# Reading an Interface Edit by Edit: A Small Helical Binder on a Lipoprotein Domain

The target is an ABC-type transport auxiliary lipoprotein component domain-containing protein from Enterobacterales, and the sequence here may be a single domain of it. Every structure and every outcome below is computed; nothing has been measured, so whether any of these designs really binds is unknown.

Target sequence: MMKRWSLLLLLLLGACSSPQKNYYQLPAVTASSAVVSKTSGRQLLVAPVTLTDALAGNGIVFQTSDVRYTLTTQNQWASPLDQQLQLALLTALRSGLPGWDVTTSGAGATPVTLQVNVTAFQGRFDGRAIVRGEWVLRDKSRVVTQPFNVEVSLHEDGYDALVKALAQGWQQVSLSLAHQVAALS

The starting design is a 69-residue minibinder, a small protein built mostly of helices.

Starting design: EPHFENWEDPVFYFYWGMARAKSAPDPIAEAERLIALGKRYGYMMPPEMLRQVLADQEAFLARLRAAQQ

Modelled complex:
Amino acid sequence: MMKRWSLLLLLLLGACSSPQKNYYQLPAVTASSAVVSKTSGRQLLVAPVTLTDALAGNGIVFQTSDVRYTLTTQNQWASPLDQQLQLALLTALRSGLPGWDVTTSGAGATPVTLQVNVTAFQGRFDGRAIVRGEWVLRDKSRVVTQPFNVEVSLHEDGYDALVKALAQGWQQVSLSLAHQVAALS
Amino acid sequence: EPHFENWEDPVFYFYWGMARAKSAPDPIAEAERLIALGKRYGYMMPPEMLRQVLADQEAFLARLRAAQQ
């Protein structure tokens, strides 16, 4: 009786297996060369990166048509995407702006402020990784707003390749921002 | 032959596969191959997701056939 009940329990173990989940963090990408900037002594205050509601969940987004998206459940960001983007942005800005004091808090009287809003951070059915949004730089009363739309070609399918391509796209945006900030000098 | 780690990998493979099929030597044959693979590996997907993928594959194949006429 116990031996047959143990065999039934063993069969039930196979029915309880869960699908594999993958958790992704953007790889650290360092700039190979600094943006040339004359010493400014200026502060850049970087506000938290904001995301649209479609990006607020933990699932990696894949666009299946012009209007359809899958919000994955088995391929997730290992930590909140806005925090990952913020850290990667700060790394790129500090590397690209060695003459600047790049901070997230505790700025002096009149820092330059940067706000970035990300509206797409996803794979697309045509084999591209899409990094889209806008940034706002404020220097006293002067305000500059620019959209960005970076498309990185995929060379293999799957979410590993997608995450690497998204990281490359974010690096391009971050380095472009470093150049824009340097031009304020 | 594709290698899938979880049920969401087939969705990525098939949608990008349709985009690549447009420039294949025989787009209709490639679209038909993708449908056959979608049916073979469909057990990995939730039923509603599989239905959507197959519907999109069949619509794609129909458009390719209409373009030859």

Its first helix does most of the touching. Near the start of that helix, the binder's E8 reaches a strand-and-loop stretch of the target, T72 to N75, where its side chain is modelled hydrogen bonding to T73 and N75 and to the backbone of T73, Q74 and N75. Just before the helix, E5 hydrogen bonds to the target's N22, and N6 and W7 lie against Q74.

Further along, F12 rests on a largely greasy patch made by the target's F62, L154, Y159 and L162, with D157 and G158 beside it. Y15 covers F62 and T64, while W16 spreads over D126, G127 and the loop from L154 to D157. Helix 3 adds a smaller contact, in which Q52 lies against the target's R68 and D56 forms a salt bridge with it.

Each candidate below carries one or more edits to the best design so far, and replaces it only if its predicted binding is better.

## 1. Positions 8, 12 and 16

The first candidate combines E to Q at position 8, F to H at position 12 and W to R at position 16. Predicted binding is sharply reduced, and the starting design remains the best design so far.

All three residues sit on helix 1 in the heart of the interface. E8 holds the T72 to N75 stretch, F12 covers the greasy patch, and W16 lies over D126, G127 and the 154 to 157 loop. The candidate has no reliable modelled placement on the target, so its new contacts can't be read. A likely reason is polarity: the edits remove a negative charge from position 8 and put polar or charged groups where two large nonpolar rings had been. The three came together, so the harm can't be assigned to any one of them.

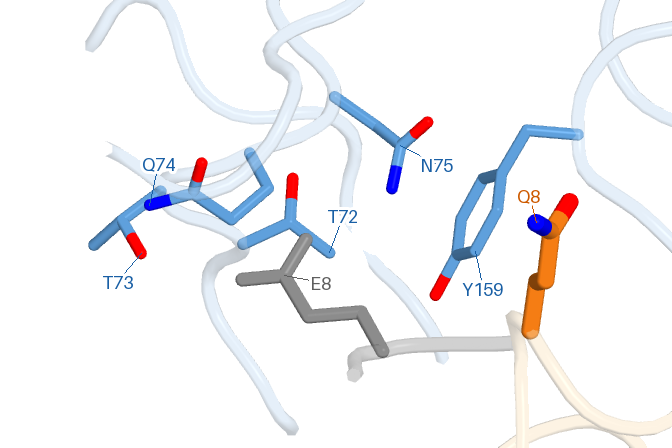
Close-up of E to Q at position 8, laid onto the earlier design's pose, with the target's T72, T73, Q74, N75 and Y159; the old side chain is gray, the new one orange and the target's residues blue. Dashes in these pictures mark polar contacts in a single prediction; the description keeps to bonds found in a majority of the models.

## 2. Positions 12, 16 and 23

Next come F to L at position 12, W to L at position 16 and S to K at position 23. This candidate is predicted to strengthen binding, and all three edits are carried forward.

The two leucines touch less of the target than the rings they replace. L12 keeps F62, G158 and Y159 but loses L154, D157 and L162. L16 gives up its wide spread for F62 and L154. Position 23, late in helix 1, has no steady contact before or after. Elsewhere, Y15 gains F125 and A19 gains D126, while W7 lets go of Q74. Perhaps the smaller nonpolar side chains let the helix settle better against the patch, but the edits aren't separated here.

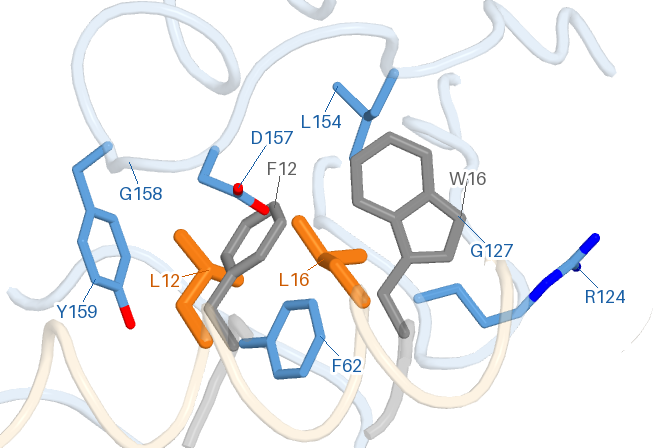
Close-up of W to L at position 16 and F to L at position 12, with the target's F62, R124, G127, L154, D157, G158 and Y159.

## 3. Positions 5 and 56

This candidate pairs E to N at position 5 with D to Q at position 56. It is predicted to weaken binding severely, so neither edit is kept.

E5, in the loop before helix 1, hydrogen bonds to the target's N22 in the best design so far. D56, on helix 3, forms a salt bridge with R68. No dependable pose emerges for the candidate. Both edits swap an acid for a neutral amide, and glutamine at 56 can't form a salt bridge with the positively charged R68, which may be part of the loss. How much each edit contributes stays open.

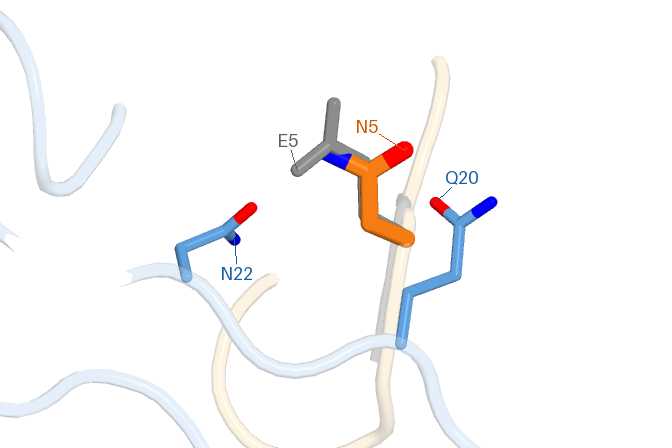
Close-up of E to N at position 5, with the target's Q20 and N22.

## 4. Positions 12, 16 and 52

Here the edits are L to K at position 12, L to M at position 16 and Q to I at position 52. Predicted binding drops by a large margin, and the best design so far stands.

Before the change, L12 sits on F62, G158 and Y159, L16 on F62 and L154, and Q52 on R68. Afterwards the modelling can't place the binder with any certainty. Lysine at 12 looks like the most awkward guest, since it brings a positive charge to a mostly nonpolar patch. That remains an inference, because methionine and isoleucine arrived alongside it.

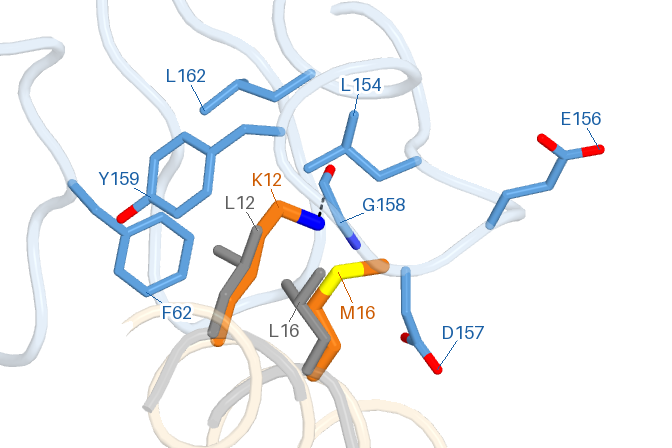
Close-up of L to K at position 12 and L to M at position 16, with the target's F62, L154, E156, D157, G158, Y159 and L162.

## 5. Positions 9, 28 and 52

The edits are D to N at position 9, I to V at position 28 and Q to E at position 52. Predicted binding is reduced, though not drastically, and none of the three is retained.

D9, on helix 1, only grazes the target's N75 and Y159; as asparagine it grazes G158 and Y159. Position 28, on helix 2, has no steady contact either way. At 52, glutamate gains a salt bridge with R68, which would seem helpful, yet the candidate still falls behind. The contacts don't explain why, and the trio leaves the source of the loss unsettled.

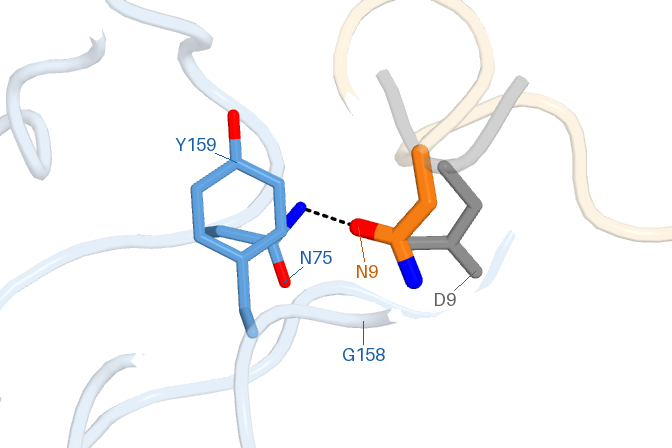
Close-up of D to N at position 9, with the target's N75, G158 and Y159.

## 6. Position 9

D to N at position 9 now appears alone. By itself it is predicted to weaken binding, and D9 stays.

The contacts hardly differ: D9 lightly meets N75 and Y159, and N9 lightly meets Q74 and Y159. The two side chains are nearly the same size, so the clearest chemical difference is the lost negative charge. That may matter, but no contact in the model shows how.

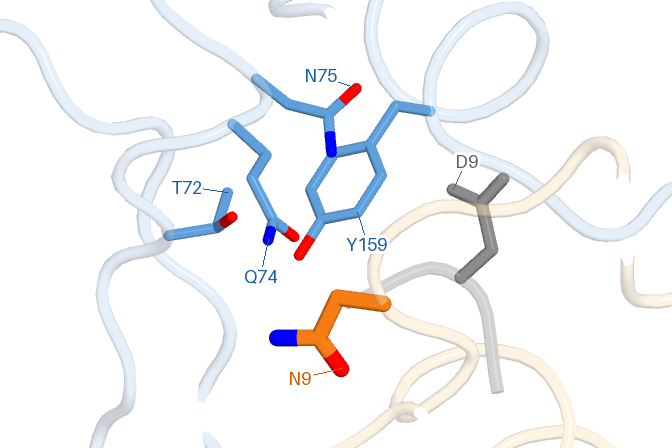
Close-up of D to N at position 9, with the target's T72, Q74, N75 and Y159.

## 7. Position 13

The single edit is Y to I at position 13. Predicted binding is reduced, and the tyrosine is kept.

Y13 lies on helix 1 against the target's D157, and isoleucine rests on the same residue. The list of contacts therefore gives no reason for the loss. What does change is the side chain itself: isoleucine is smaller and has neither an aromatic ring nor a hydroxyl group, so it probably offers D157 a poorer partner.

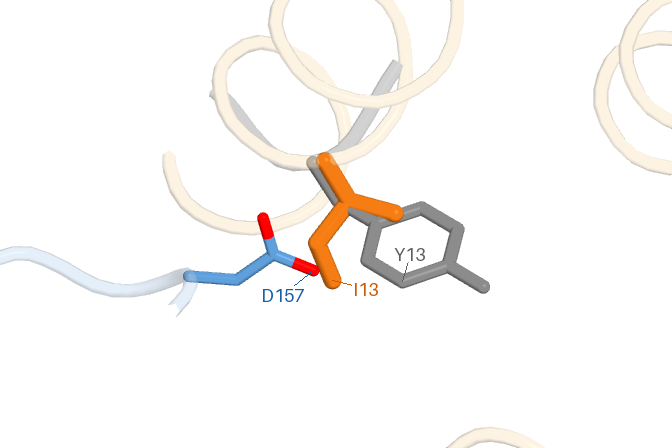
Close-up of Y to I at position 13, with the target's D157.

## 8. Position 14

The edit is F to L at position 14. Predicted binding is improved, and L14 joins the best design so far.

This helix 1 residue has no steady contact with the target as phenylalanine or as leucine. The one contact gained is elsewhere, where the binder's Q52 now hydrogen bonds to T64. Any benefit must be indirect, perhaps through how the smaller side chain sits within the binder, but the contacts don't establish that.

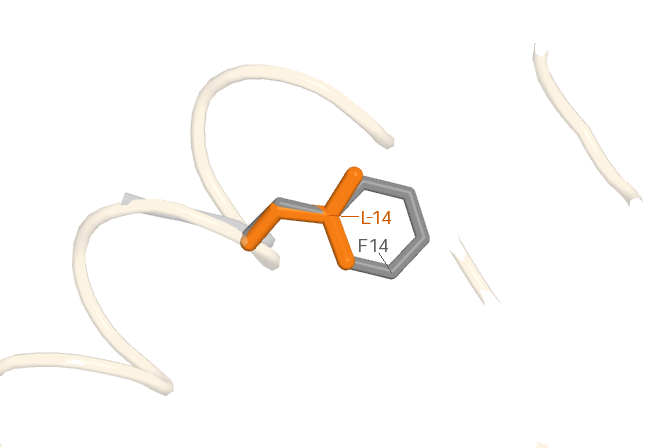
Close-up of F to L at position 14, where no target residue is close enough to be drawn.

## 9. Positions 9, 28 and 52 again

With L14 in place, the same trio returns: D to N at position 9, I to V at position 28 and Q to E at position 52. Once more the candidate is predicted to weaken binding, and the edits are dropped.

N9 lightly touches N22 as well as N75 and Y159, and position 28 stays clear of the target. E52 trades Q52's hydrogen bond to T64 for a salt bridge with R68, while still lying against R68. The loss fits what D to N did alone, although the share owed to the other two edits isn't isolated here.

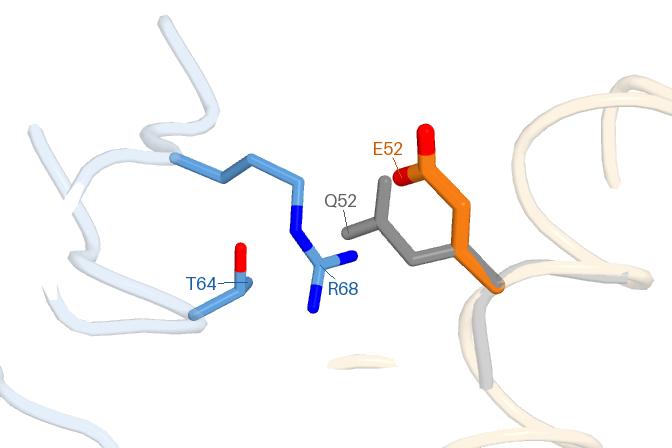
Close-up of Q to E at position 52, with the target's T64 and R68.

## 10. Positions 6, 8 and 15

This candidate carries N to Y at position 6, E to S at position 8 and Y to Q at position 15. Predicted binding collapses, and the best design so far is unchanged.

Before the edits, N6 lies against Q74, E8 keeps its set of hydrogen bonds to T73, Q74 and N75, and Y15 covers F62 and T64. The candidate's own position on the target is too uncertain to interpret. Serine is much shorter than glutamate and uncharged, so it probably can't replace E8's bonds. Glutamine at 15 also removes an aromatic ring from beside F62. The blame can't be divided among the three.

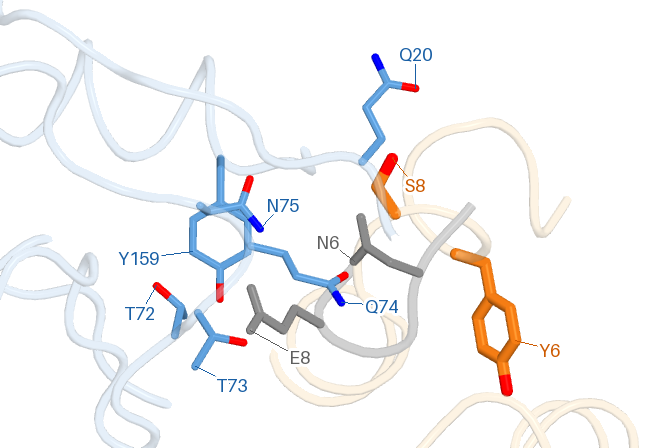
Close-up of E to S at position 8 and N to Y at position 6, laid onto the earlier design's pose, with the target's Q20, T72, T73, Q74, N75 and Y159.

## 11. Positions 5 and 56 again

Two earlier positions get new residues: E to Q at position 5 and D to P at position 56. The candidate is predicted to bind far less well, and neither edit is adopted.

At this stage E5 makes only slight contact with the target's Q20, while D56 still holds its salt bridge with R68. The model offers no firm pose for the edited binder. Proline can't form that salt bridge and tends to disrupt helices, so position 56 is a plausible source of trouble. The paired edit at 5 keeps this from being certain.

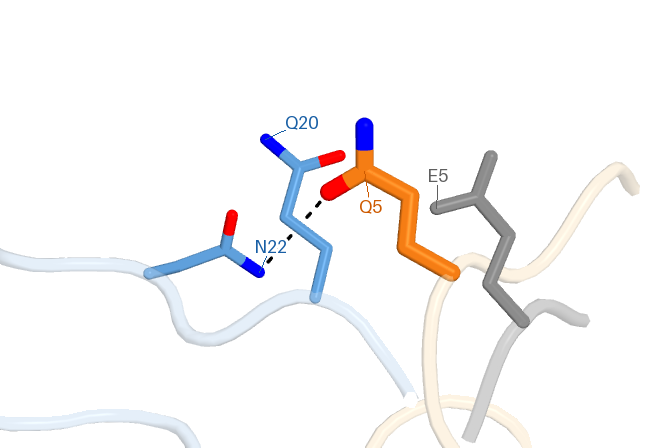
Close-up of E to Q at position 5, with the target's Q20 and N22.

## 12. Positions 43 and 50

The edits are Y to E at position 43 and L to H at position 50. Together they are predicted to strengthen binding, and both are carried forward.

Position 43 is on helix 2 and position 50 on helix 3. Neither has a steady contact with the target before or after. Both edits make the side chain more polar, but the contacts don't say why that should help, or which edit matters.

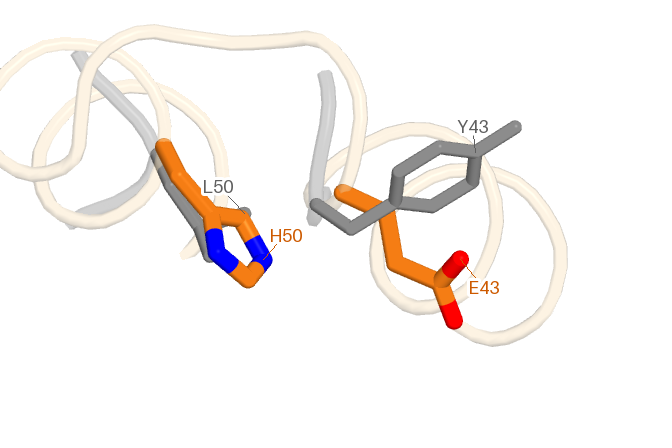
Close-up of Y to E at position 43 and L to H at position 50, where no target residue is close enough to be drawn.

## 13. Positions 8 and 16

This candidate joins E to D at position 8 with L to Y at position 16. Predicted binding falls steeply, and E8 and L16 remain.

E8 is still bonded to T73, Q74 and N75, and L16 still rests on F62 and L154. The edited binder can't be placed confidently. Aspartate keeps the negative charge but is shorter, so it may not reach all of E8's partners. Tyrosine is bulkier and more polar than leucine and may suit its spot poorly. Either change could be responsible.

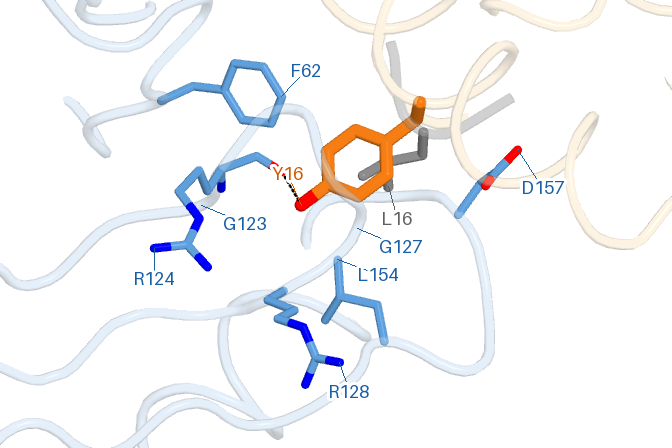
Close-up of L to Y at position 16, with the target's F62, G123, R124, G127, R128, L154 and D157.

## 14. Position 12

A lone edit changes L to M at position 12. Predicted binding is improved, and M12 is carried forward.

Leucine touches the target's F62, G158 and Y159. Methionine keeps all three and adds L162. It is longer and more flexible than leucine while remaining nonpolar, which probably lets it cover more of the greasy patch.

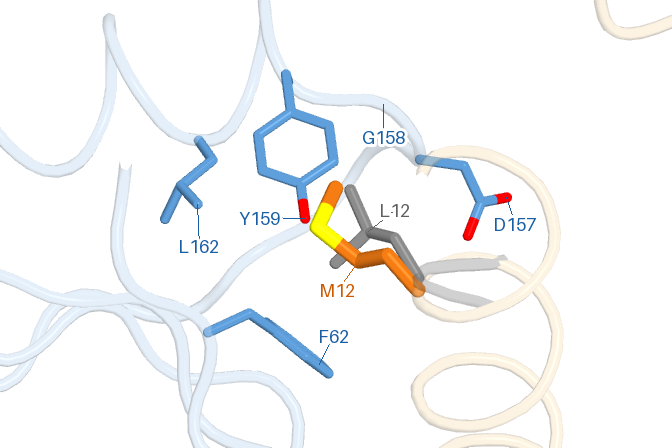
Close-up of L to M at position 12, with the target's F62, D157, G158, Y159 and L162.

## 15. Position 52

Q to E at position 52 is tried by itself. Predicted binding is essentially unchanged, so Q52 is left in place.

Q52 lies against R68; E52 does the same and adds a salt bridge. That extra bond brings no visible gain, perhaps because D56 already pairs with R68's positive charge.

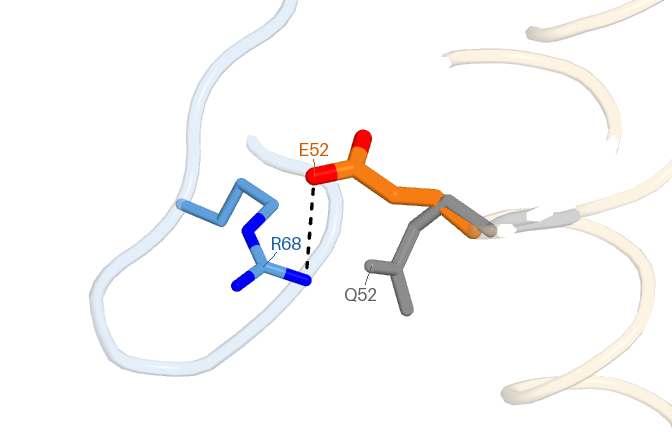
Close-up of Q to E at position 52, with the target's R68.

## 16. Position 9 again

D to N at position 9 returns alone, now beside M12. It is again predicted to weaken binding, and D9 is kept.

In the best design so far, D9 hydrogen bonds to the target's N75. N9 retains that bond and also settles against Y159, so the contacts would suggest no loss at all. The missing negative charge is again the plainest difference, though its role is unproven.

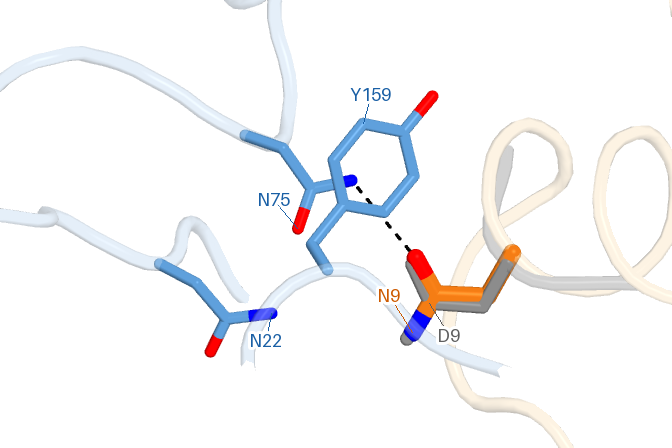
Close-up of D to N at position 9, with the target's N22, N75 and Y159.

## 17. Positions 9 and 52

The candidate pairs D to N at position 9 with Q to E at position 52. Predicted binding is reduced, and both original residues stay.

N9 keeps its bond to N75 and gains Y159, and E52 gains a salt bridge with R68. Neither addition rescues the candidate. This agrees with the separate results, in which the position 9 edit was unfavorable and the position 52 edit made little difference.

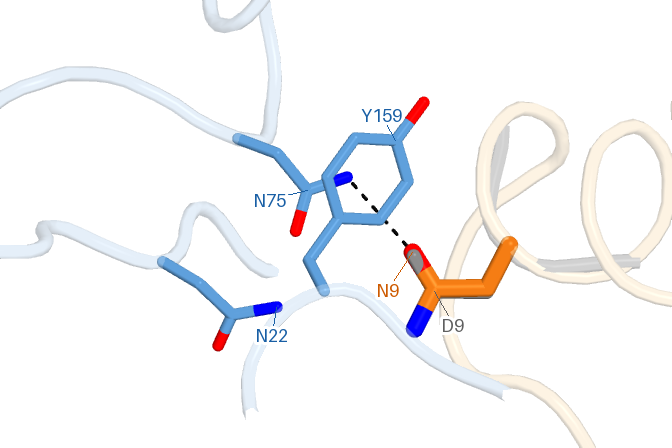
Close-up of D to N at position 9, with the target's N22, N75 and Y159.

## The overall best

The best design overall is the one reached with M12. It differs from the start by M12, L14, L16, K23, E43 and H50, and its predicted binding is far better than the starting design's.

Final design: EPHFENWEDPVMYLYLGMARAKKAPDPIAEAERLIALGKRYGEMMPPEMHRQVLADQEAFLARLRAAQQ

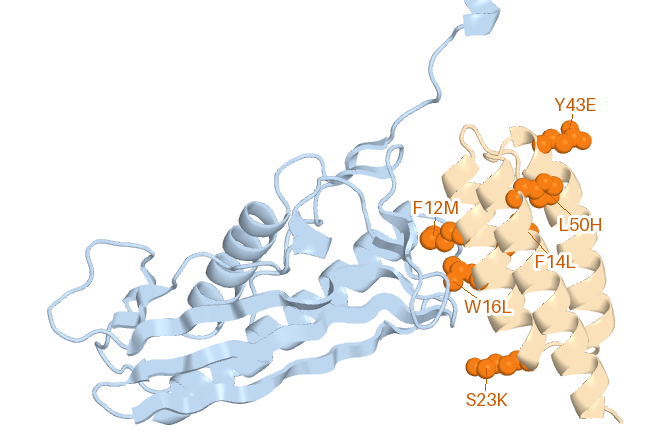
The whole final complex, with the target in pale blue, the binder in pale orange and the side chains that differ from the start as orange spheres.

## What this target wants from a binder

The predictions favor a first helix that is greasy in the middle and acidic near its beginning. Positions 12 and 16 face the patch around F62, L154, Y159 and L162. Position 12 favors a flexible, nonpolar side chain: methionine beat leucine in a direct comparison, while histidine and lysine appeared only in candidates that failed badly. Leucine is the best residue seen at 16, where arginine, methionine and tyrosine all came with large losses, always beside other edits.

Position 8 appears to need glutamate's length and charge together to hold T73, Q74 and N75. Glutamine, serine and aspartate all accompanied steep losses, though none was tested alone. Position 9 favors aspartate more firmly, since asparagine alone was worse both times. Tyrosine is preferred over isoleucine at 13, beside D157, and tyrosine at 15 looks worth keeping against F62, T64 and F125.

On helix 3, an acid at 56 suits the target's R68, and replacing it was costly whenever position 5 changed too. Position 52 accepts glutamine or glutamate about equally. Away from the interface, L14 helped on its own, a reminder that contacts don't tell the whole story. The predictions advise against putting charge into the greasy patch, trimming or neutralizing E8, and counting on an added salt bridge to bring a gain.